# Redesigning a minibinder against a Streptomyces DUF1579 domain-containing protein

Target sequence: MYDEVPALRDAKRADIAGSWLCVDHTEVTLRPDGKAVIHLLDGQEFDFDDRWRLSGTGTWELTDERMGWNDGQHVRVALTSRTASATRAPGPAEPRDELTERAPAPDAYTWTFELRRDNREELELYFFFGDPDSRSTYVLRRKQP

Starting binder: GLAERIYARPRAFMQNVLKPIQYELQWQVKEAVKAGDYELAERFLRRLIALYRLMRSIKLPTRRLVRRIREAQ

Modelled complex:
Amino acid sequence: MYDEVPALRDAKRADIAGSWLCVDHTEVTLRPDGKAVIHLLDGQEFDFDDRWRLSGTGTWELTDERMGWNDGQHVRVALTSRTASATRAPGPAEPRDELTERAPAPDAYTWTFELRRDNREELELYFFFGDPDSRSTYVLRRKQP
Amino acid sequence: GLAERIYARPRAFMQNVLKPIQYELQWQVKEAVKAGDYELAERFLRRLIALYRLMRSIKLPTRRLVRRIREAQ
Repeated sequence: MYDEVPALRDAKRADIAGSWLCVDHTEVTLRPDGKAVIHLLDGQEFDFDDRWRLSGTGTWELTDERMGWNDGQHVRVALTSRTASATRAPGPAEPRDELTERAPAPDAYTWTFELRRDNREELELYFFFGDPDSRSTYVLRRKQP
Repeated sequence: GLAERIYARPRAFMQNVLKPIQYELQWQVKEAVKAGDYELAERFLRRLIALYRLMRSIKLPTRRLVRRIREAQ
């Protein structure tokens, strides 16, 4: 119920560094030096519904501060220099909001990613999108060679 | 642009006020469940649900204002 995914507490920066992918051309590169390169990353939680996608650069950190949905480690990604933004087209299941004015893409944004392992013990970074009670997950998977 | 400036205030409120409250309530629900105090856990959970309703709606007045300004142009 409140903690369905086991908290991870033993990840290292080397486990997190690298390139991470999601659908629709999203790519997040977390460099070992703490720099982040972000390509078409959607807003988390209720910000997802504004349909903006951000590209730019910034920083990342692996942290054990209590933030996000579980009490394990999190990956904080901060976009500090926006190079582009885009608008995601609505999916077939998304409401066609007749009040169509949506918040514009911000100049800066911080995501808090949760960590989990899949059935093959591979790391995934994720956040909830839309209403967090829906538990819909936006999942980044490590780019494979 | 003007819309980005008008949206800056509700965005700051979300990040600096509502999100910290969300994290605290999530923690309190977890601690109450660990303690076996399910009545207390339910009270914190109700507050968390109410917070989500606020978070879902926080941009609506700003959205309406931006729309009115654009329609007046």

All structures and binding effects described here came from computation rather than experiment.

## Trial 1: W27Y

The binder's W27, in its first helix, lay against the target's R66 and D71. When W27Y was introduced, predicted binding improved, and the variant became the parent for subsequent trials.

Y27 kept R66 but no longer reached D71. Nearby, the binder's Q26 gained contact with the target's G68, and V29 and K30 with the target's W69, which the binder's Y52 stopped touching. The smaller ring may have let the helix settle more closely against this loop.

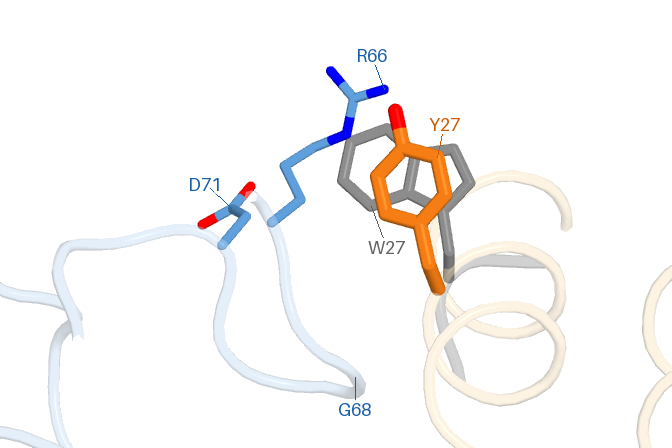
W27Y beside the target's R66, G68 and D71, with the old side chain gray, the new one orange and target residues blue. Dashes in these pictures mark polar contacts in a single prediction; some don't hold up in repeat predictions, and the text doesn't count them.

## Trial 2: Y7L, K19R, M55F and R56Q

In the first helix, Y7 rested on the target's A103 and P104, and K19 formed a salt bridge with its E45. In the second, M55 and R56 touched the target's F46, with R56 also pairing with its D131. With these mutations, the parent remained by far the better predicted binder.

The variant could not be placed reliably on the target. Losing a ring and a salt bridge may have contributed, but the mutations could not be judged separately.

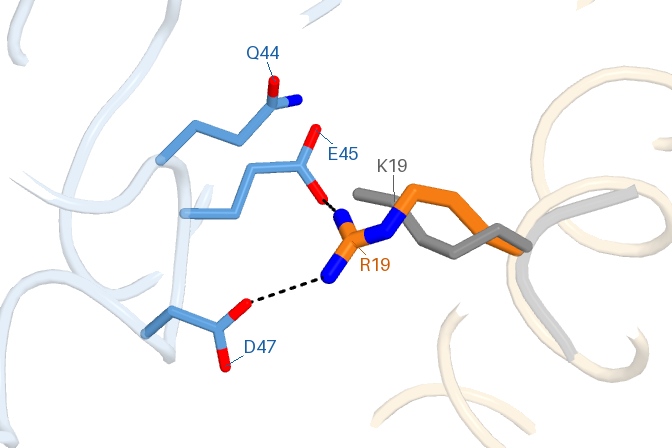
K19R near the target's Q44, E45 and D47.

## Trial 3: L18M, I49H and Y52H

The binder's L18 and I49 had no consistent target contacts, while Y52 sat against the target's F46 and P132. Following these mutations, predicted binding was enhanced, and all three were carried forward.

H52 left F46, kept P132 and formed a hydrogen bond to the target's D133. H49 just grazed D133, and M18 made no lasting contact. Histidine offers a compact ring that can donate a hydrogen bond, which plausibly suited a proline beside an aspartate, although no mutation was tested alone.

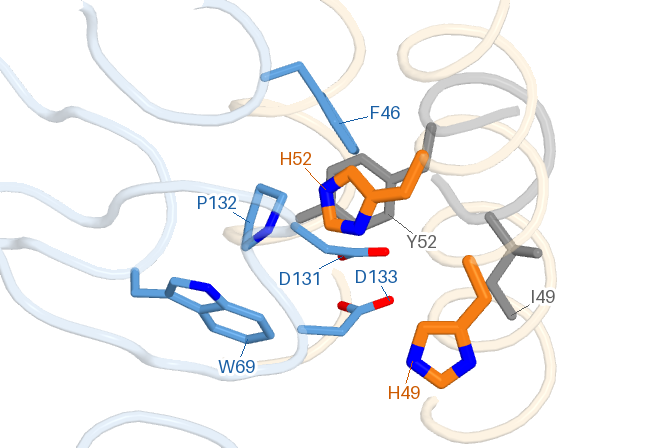
Y52H and I49H with the target's F46, W69 and D131 to D133.

## Trial 4: R56H

The parent's R56 leaned on the target's F46. The binder carrying R56H roughly matched the parent in predicted binding and was not adopted.

H56 also touched F46. The target's W69 gained the binder's Q22, Y23 and H52 as neighbors and lost L48. Either side chain could apparently cover the phenylalanine, suggesting that arginine's charge was dispensable here.

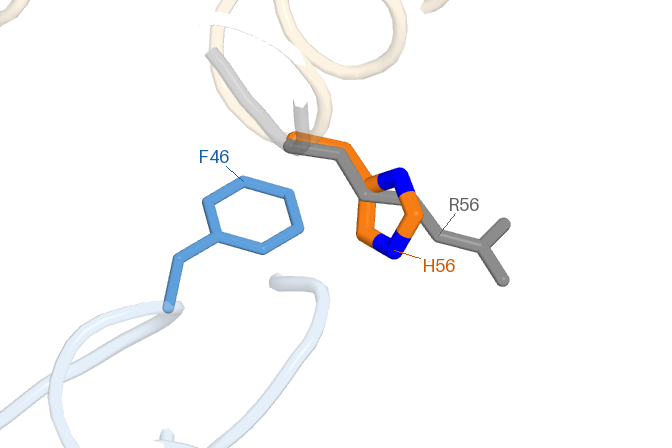
R56H beside the target's F46.

## Trial 5: Y7F

The binder's Y7 lay on the target's A103 and P104. Against the target, the Y7F form was predicted to perform worse than the parent and was set aside.

F7 touched the same residues. Only a hydroxyl group had been removed, and the contacts did not explain the decline.

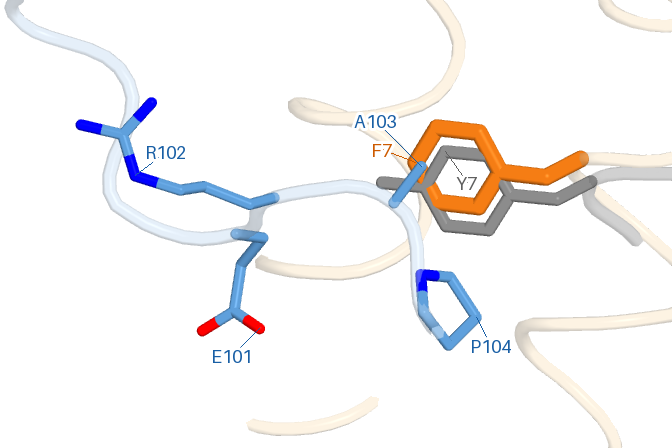
Y7F beside the target's loop from E101 to P104.

## Trial 6: R67Y

Late in the second helix, R67 rested against the target's E101. When R67Y was introduced, predicted binding was essentially unchanged, and the parent was retained.

Y67 still touched E101. Elsewhere, the binder's A3 gained contact with the target's P104, and Q22 and Y23 with its W69. Since R67 had no salt bridge in this parent, a ring could perhaps supply equivalent packing.

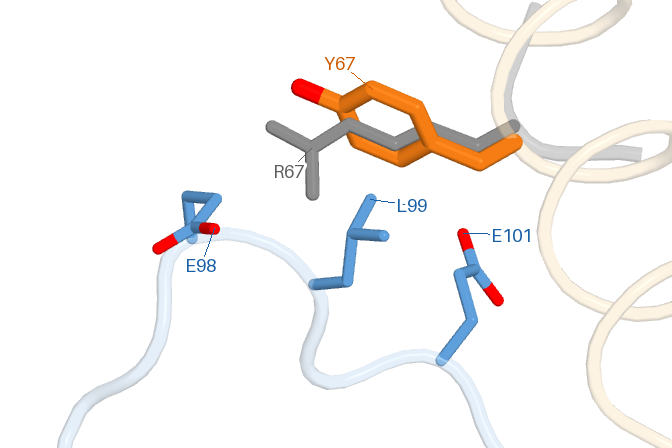
R67Y near the target's E98, L99 and E101.

## Trial 7: L45M, H49I and R56H

All three sites lay in the second helix. L45 had no stable target contact, H49 brushed the target's D133, and R56 touched its F46. With this combination, the parent was predicted to be much the better binder and stayed in place.

M45 reached the target's M1 and Y2, while I49 and H56 kept their predecessors' contacts. R56H alone had been neutral, so suspicion fell on the other mutations or their combination. Isoleucine cannot hydrogen bond to an aspartate through its side chain, but the contacts did not account for so large a drop.

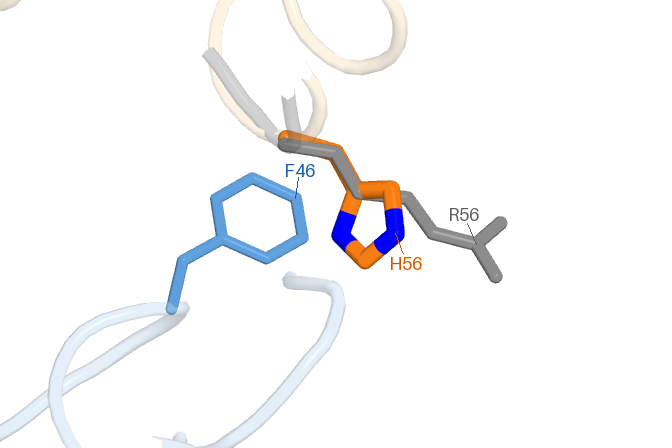
R56H against the target's F46.

## Trial 8: Y27P

The binder's Y27 packed against the target's R66. Following Y27P, predicted binding was reduced, and tyrosine was kept.

P27 still touched R66, but the binder's E24 lost its salt bridge to that arginine. New contacts from L60 and R63 to the target's L99 did not compensate. Proline lacks the backbone NH needed for helical hydrogen bonding, so it may have distorted the helix as well as removing the aromatic surface.

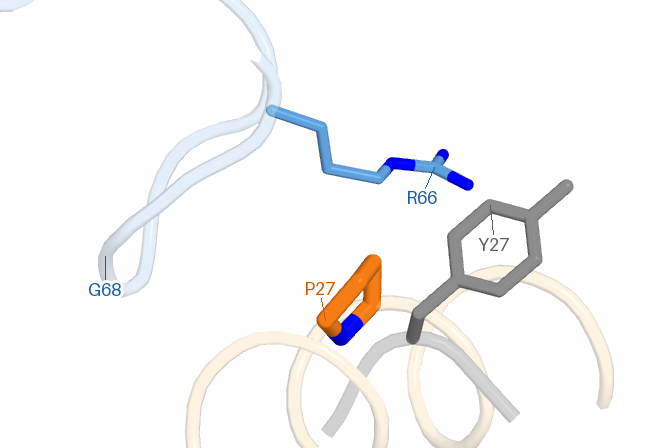
Y27P beside the target's R66 and G68.

## Trial 9: A3R, Y23R, V33E and L48V

The binder's A3 skimmed the target's P104, Y23 lay on its M67 and G68, and L48 touched its W69. V33 had no regular partner. The binder carrying these mutations fell far short of the parent in predicted binding and was discarded.

No dependable pose emerged. Replacing Y23 and shortening L48 could both have weakened packing on the same target loop, though neither effect was isolated.

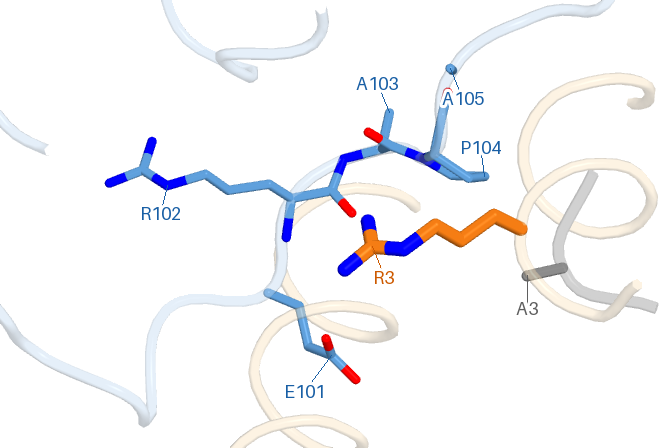
A3R, laid onto the parent's pose, near the target's E101 to A105.

## Trial 10: Y7H, R56N and K59Y

The binder's Y7 contacted the target's A103 and P104, R56 contacted its F46, and K59 formed salt bridges with its D47 and D50. This form was predicted to perform far worse than the parent and was dropped.

H7 and N56 kept the old contacts. Y59 touched F46 and hydrogen bonded to D47, but both salt bridges were gone. The binder also lost its E4 pairing with the target's R82 and its L48 contact with W69, despite gains elsewhere. Removing a positive charge from between two aspartates was a plausible cost, though the other mutations may have shared the blame.

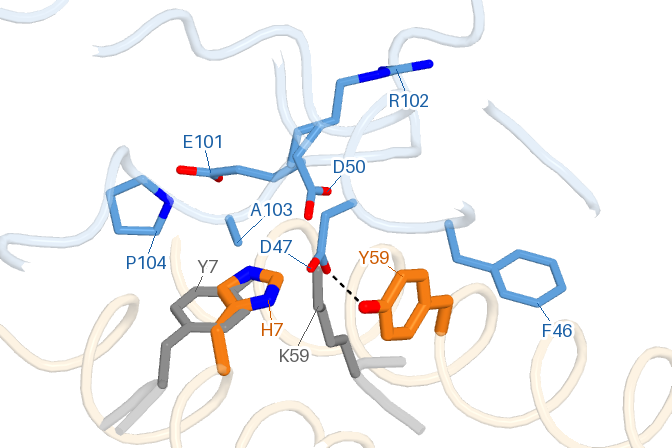
Y7H and K59Y with the target's F46, D47, D50 and E101 to P104.

## Trial 11: R5L, Y7E and V33P

Of these first-helix residues, only Y7 made steady contact, with the target's A103 and P104. When the mutations were introduced, predicted binding weakened sharply, and the parent stood.

The model found no convincing arrangement for the complex. Glutamate would put a charge against a nonpolar patch, and proline could disrupt the helix, so either might have been responsible.

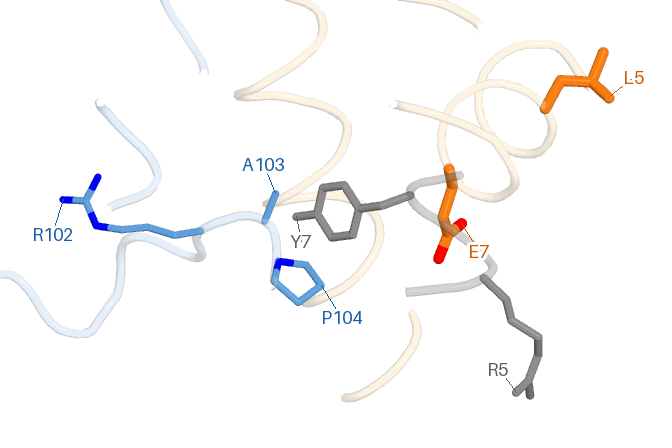
Y7E and R5L, laid onto the parent's pose, near the target's R102, A103 and P104.

## Trial 12: A3H, R11E and E24N

The binder's A3 lightly touched the target's P104. R11 hydrogen bonded to that proline's backbone and rested on the target's P106, while E24 paired with its R66. With these mutations, the parent kept a large predicted advantage and was retained.

The variant's position was uncertain. Glutamate could not replace arginine as a donor to a backbone carbonyl, and asparagine could not form E24's salt bridge, so both losses may have mattered.

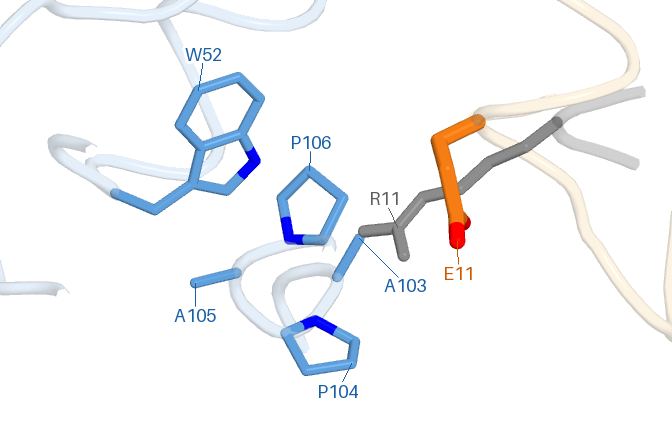
R11E near the target's W52 and A103 to P106.

## Trial 13: R5E, Y7M and H52Y

The binder's R5 had no lasting contact, and Y7 lay on the target's A103 and P104. H52 touched the target's P132 and hydrogen bonded to its D133. Following these mutations, predicted binding was greatly reduced, and none was kept.

There was no trustworthy pose to inspect. Tyrosine at 52 had been compatible with a modelled complex earlier, so that reversal alone seemed an incomplete explanation. Losing the ring at 7 may have added to the damage.

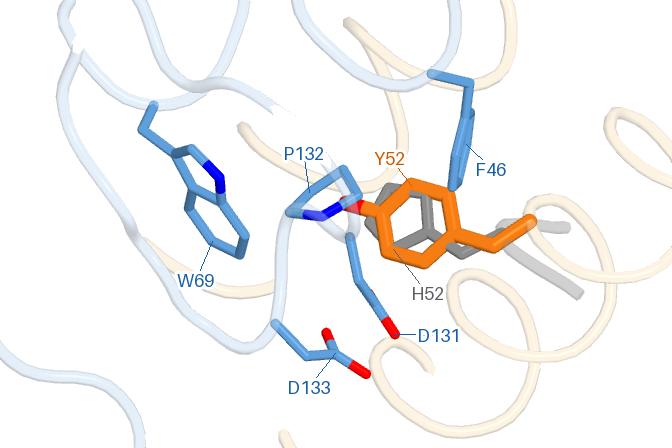
H52Y with the target's F46, W69 and D131 to D133.

## Trial 14: E24I, L48Q, R67F and R70S

The binder's E24 paired with the target's R66, and L48 touched its W69. R67 rested on the target's E101, with which R70 formed a salt bridge. The binder carrying these mutations greatly underperformed the parent in predicted binding and was rejected.

It could not be docked with confidence. An aromatic residue at 67 had been tolerated before, so the removal of salt-bridging residues and of a nonpolar partner for W69 seemed likelier causes.

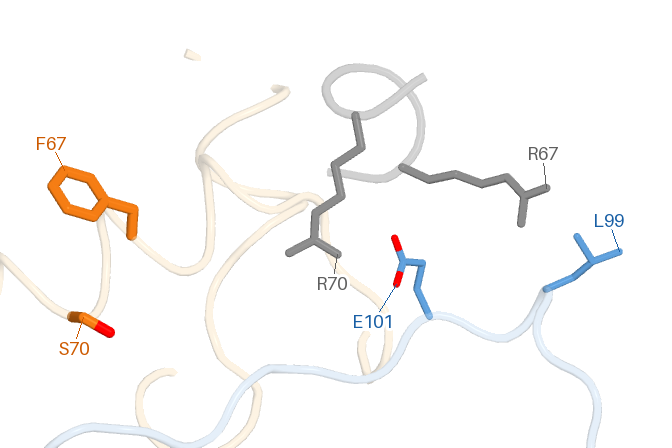
R67F and R70S, laid onto the parent's pose, near the target's L99 and E101.

## Trial 15: Y7F, Q28R, L45M and R56H

The binder's Y7 touched the target's A103 and P104, and R56 its F46. Q28 and L45 had no consistent contacts. This form was predicted to perform better than the parent and replaced it.

F7 added contact with the target's R102, M45 reached its W69, H56 stayed on its F46, and R28 found no steady partner. The binder's H49 now hydrogen bonded to the target's D133, and R53 paired with its D131 and D133, while E4 and E24 lost their salt bridges.

Y7F alone had been unfavorable, R56H had been neutral, and L45M had appeared in a much poorer variant. The gain therefore probably depended on the combination, perhaps through a small shift that seated the second helix better.

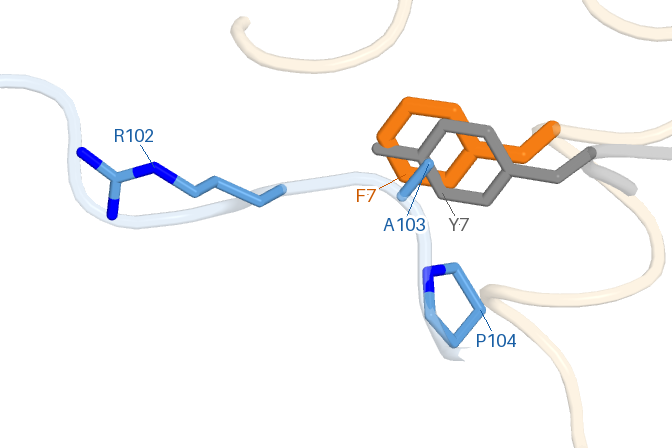
Y7F beside the target's R102, A103 and P104.

## Trial 16: F7M

The new parent's F7 lay along the target's R102, A103 and P104. When F7M was introduced, predicted binding was much weaker, so phenylalanine stayed.

M7 kept A103 and P104 but lost R102. The binder's R63 also gave up the target's D97 and L99 and paired with its D50 instead, and gains at E24 and K59 did not make up the difference. A flexible chain probably covered this proline-containing patch less well than a flat, six-membered ring.

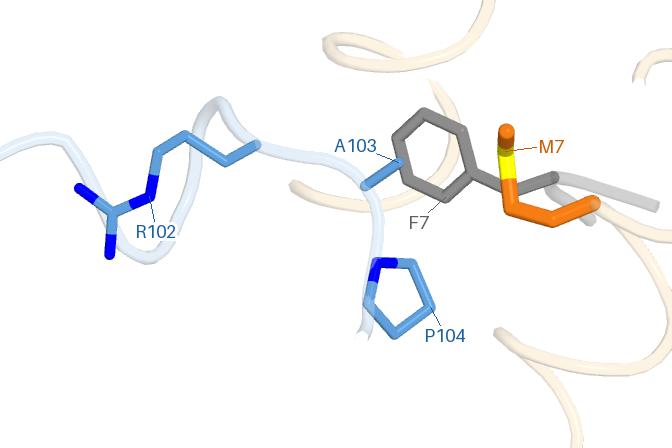
F7M beside the target's R102, A103 and P104.

## Trial 17: Q26E, V33A and R67K

The binder's Q26 touched the target's G68 and W69, and V33 its Y2. R67 now hydrogen bonded to the backbone of the target's E98, packed against its L99 and E101, and formed a salt bridge with E101. With these mutations, the parent remained the better predicted binder and was kept.

E26 retained only W69, A33 lost Y2, and K67 retained only L99, although the binder's E24 regained the target's R66. Lysine preserved the charge but apparently could not reproduce arginine's broader hydrogen bonding. Every mutated site lost contact, so the cost could not be assigned to one.

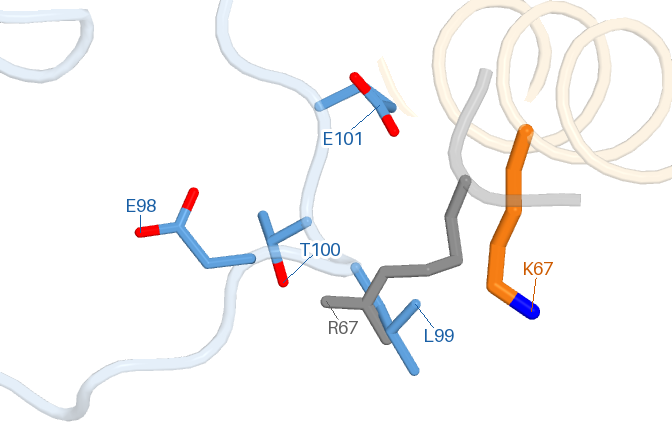
R67K beside the target's E98 to E101.

## Trial 18: Y27T, R64K and R67M

The binder's Y27 rested on the target's R66, R64 grazed its L99, and R67 engaged its E98, L99 and E101. Following these mutations, predicted binding fell steeply, and they were not adopted.

T27 scarcely reached R66, and K64 packed against L99. M67 touched L99 and E101 without the hydrogen bond or salt bridge. The binder's V29 lost the target's W69, while K30 moved its hydrogen bond from W69 to G68 and lost its salt bridge to D71. Loosening two separate target loops at once may explain the size of the decline.

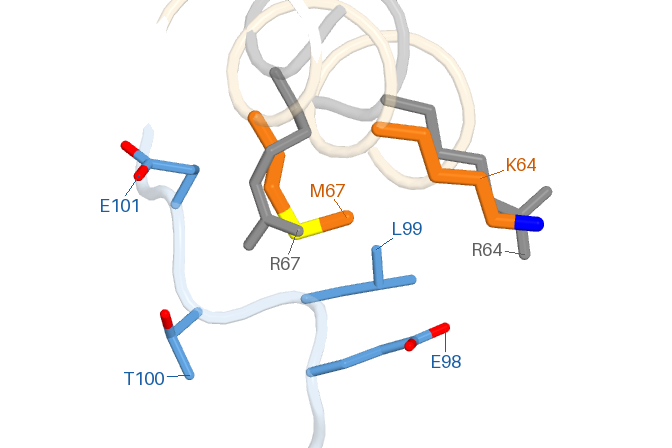
R67M and R64K beside the target's E98 to E101.

## The best design

The variant from trial 15 was the best overall, with far better predicted binding than the start and a confidently modelled interface. It carried Y7F, L18M, W27Y, Q28R, L45M, I49H, Y52H and R56H.

Final binder: GLAERIFARPRAFMQNVMKPIQYELQYRVKEAVKAGDYELAERFMRRLHALHRLMHSIKLPTRRLVRRIREAQ

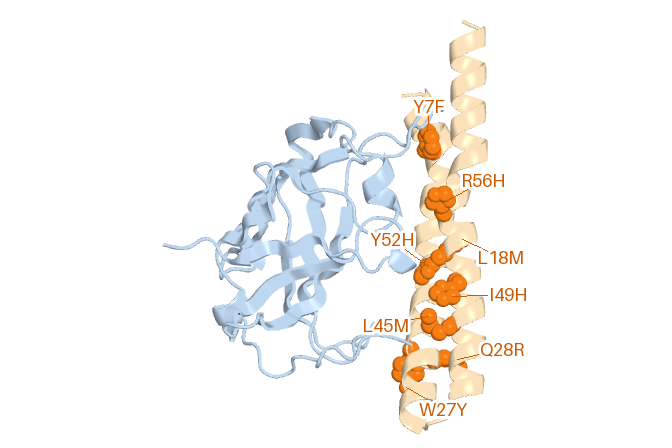
The whole final complex, with the target pale blue, the binder pale orange and side chains that differ from the start as orange spheres.

## What the predictions favor for this target

Along the first helix, the predictions favored phenylalanine or tyrosine at 7 against the target's A103 and P104, with the choice depending on the surrounding sequence. Tyrosine at 27 suited the target's R66 better than tryptophan or proline. These positions had the clearest support from single mutations. The best design also used R11 to bond to the target's P104 backbone, Y23 to cover its M67 and G68, and Q26, V29, M45 and L48 to surround its W69.

Acidic target residues were met by positive charges or hydrogen bond donors. The binder's K19 faced E45, K30 faced D71, and K59 faced D47 and D50. Its H49, H52 and R53 gathered around the target's D131 to D133, and R63, R67 and R70 lined the loop from D97 to E101. Support for these came mostly from contacts and grouped mutations. Position 56 accepted arginine or histidine against the target's F46, alongside the binder's M55.

The predictions argued against proline within the first helix, nonaromatic residues at 7, and combinations that stripped salt bridges or packing around the target's W69. They also favored retesting mutations in new combinations, since one that hurt alone ended up in the best design.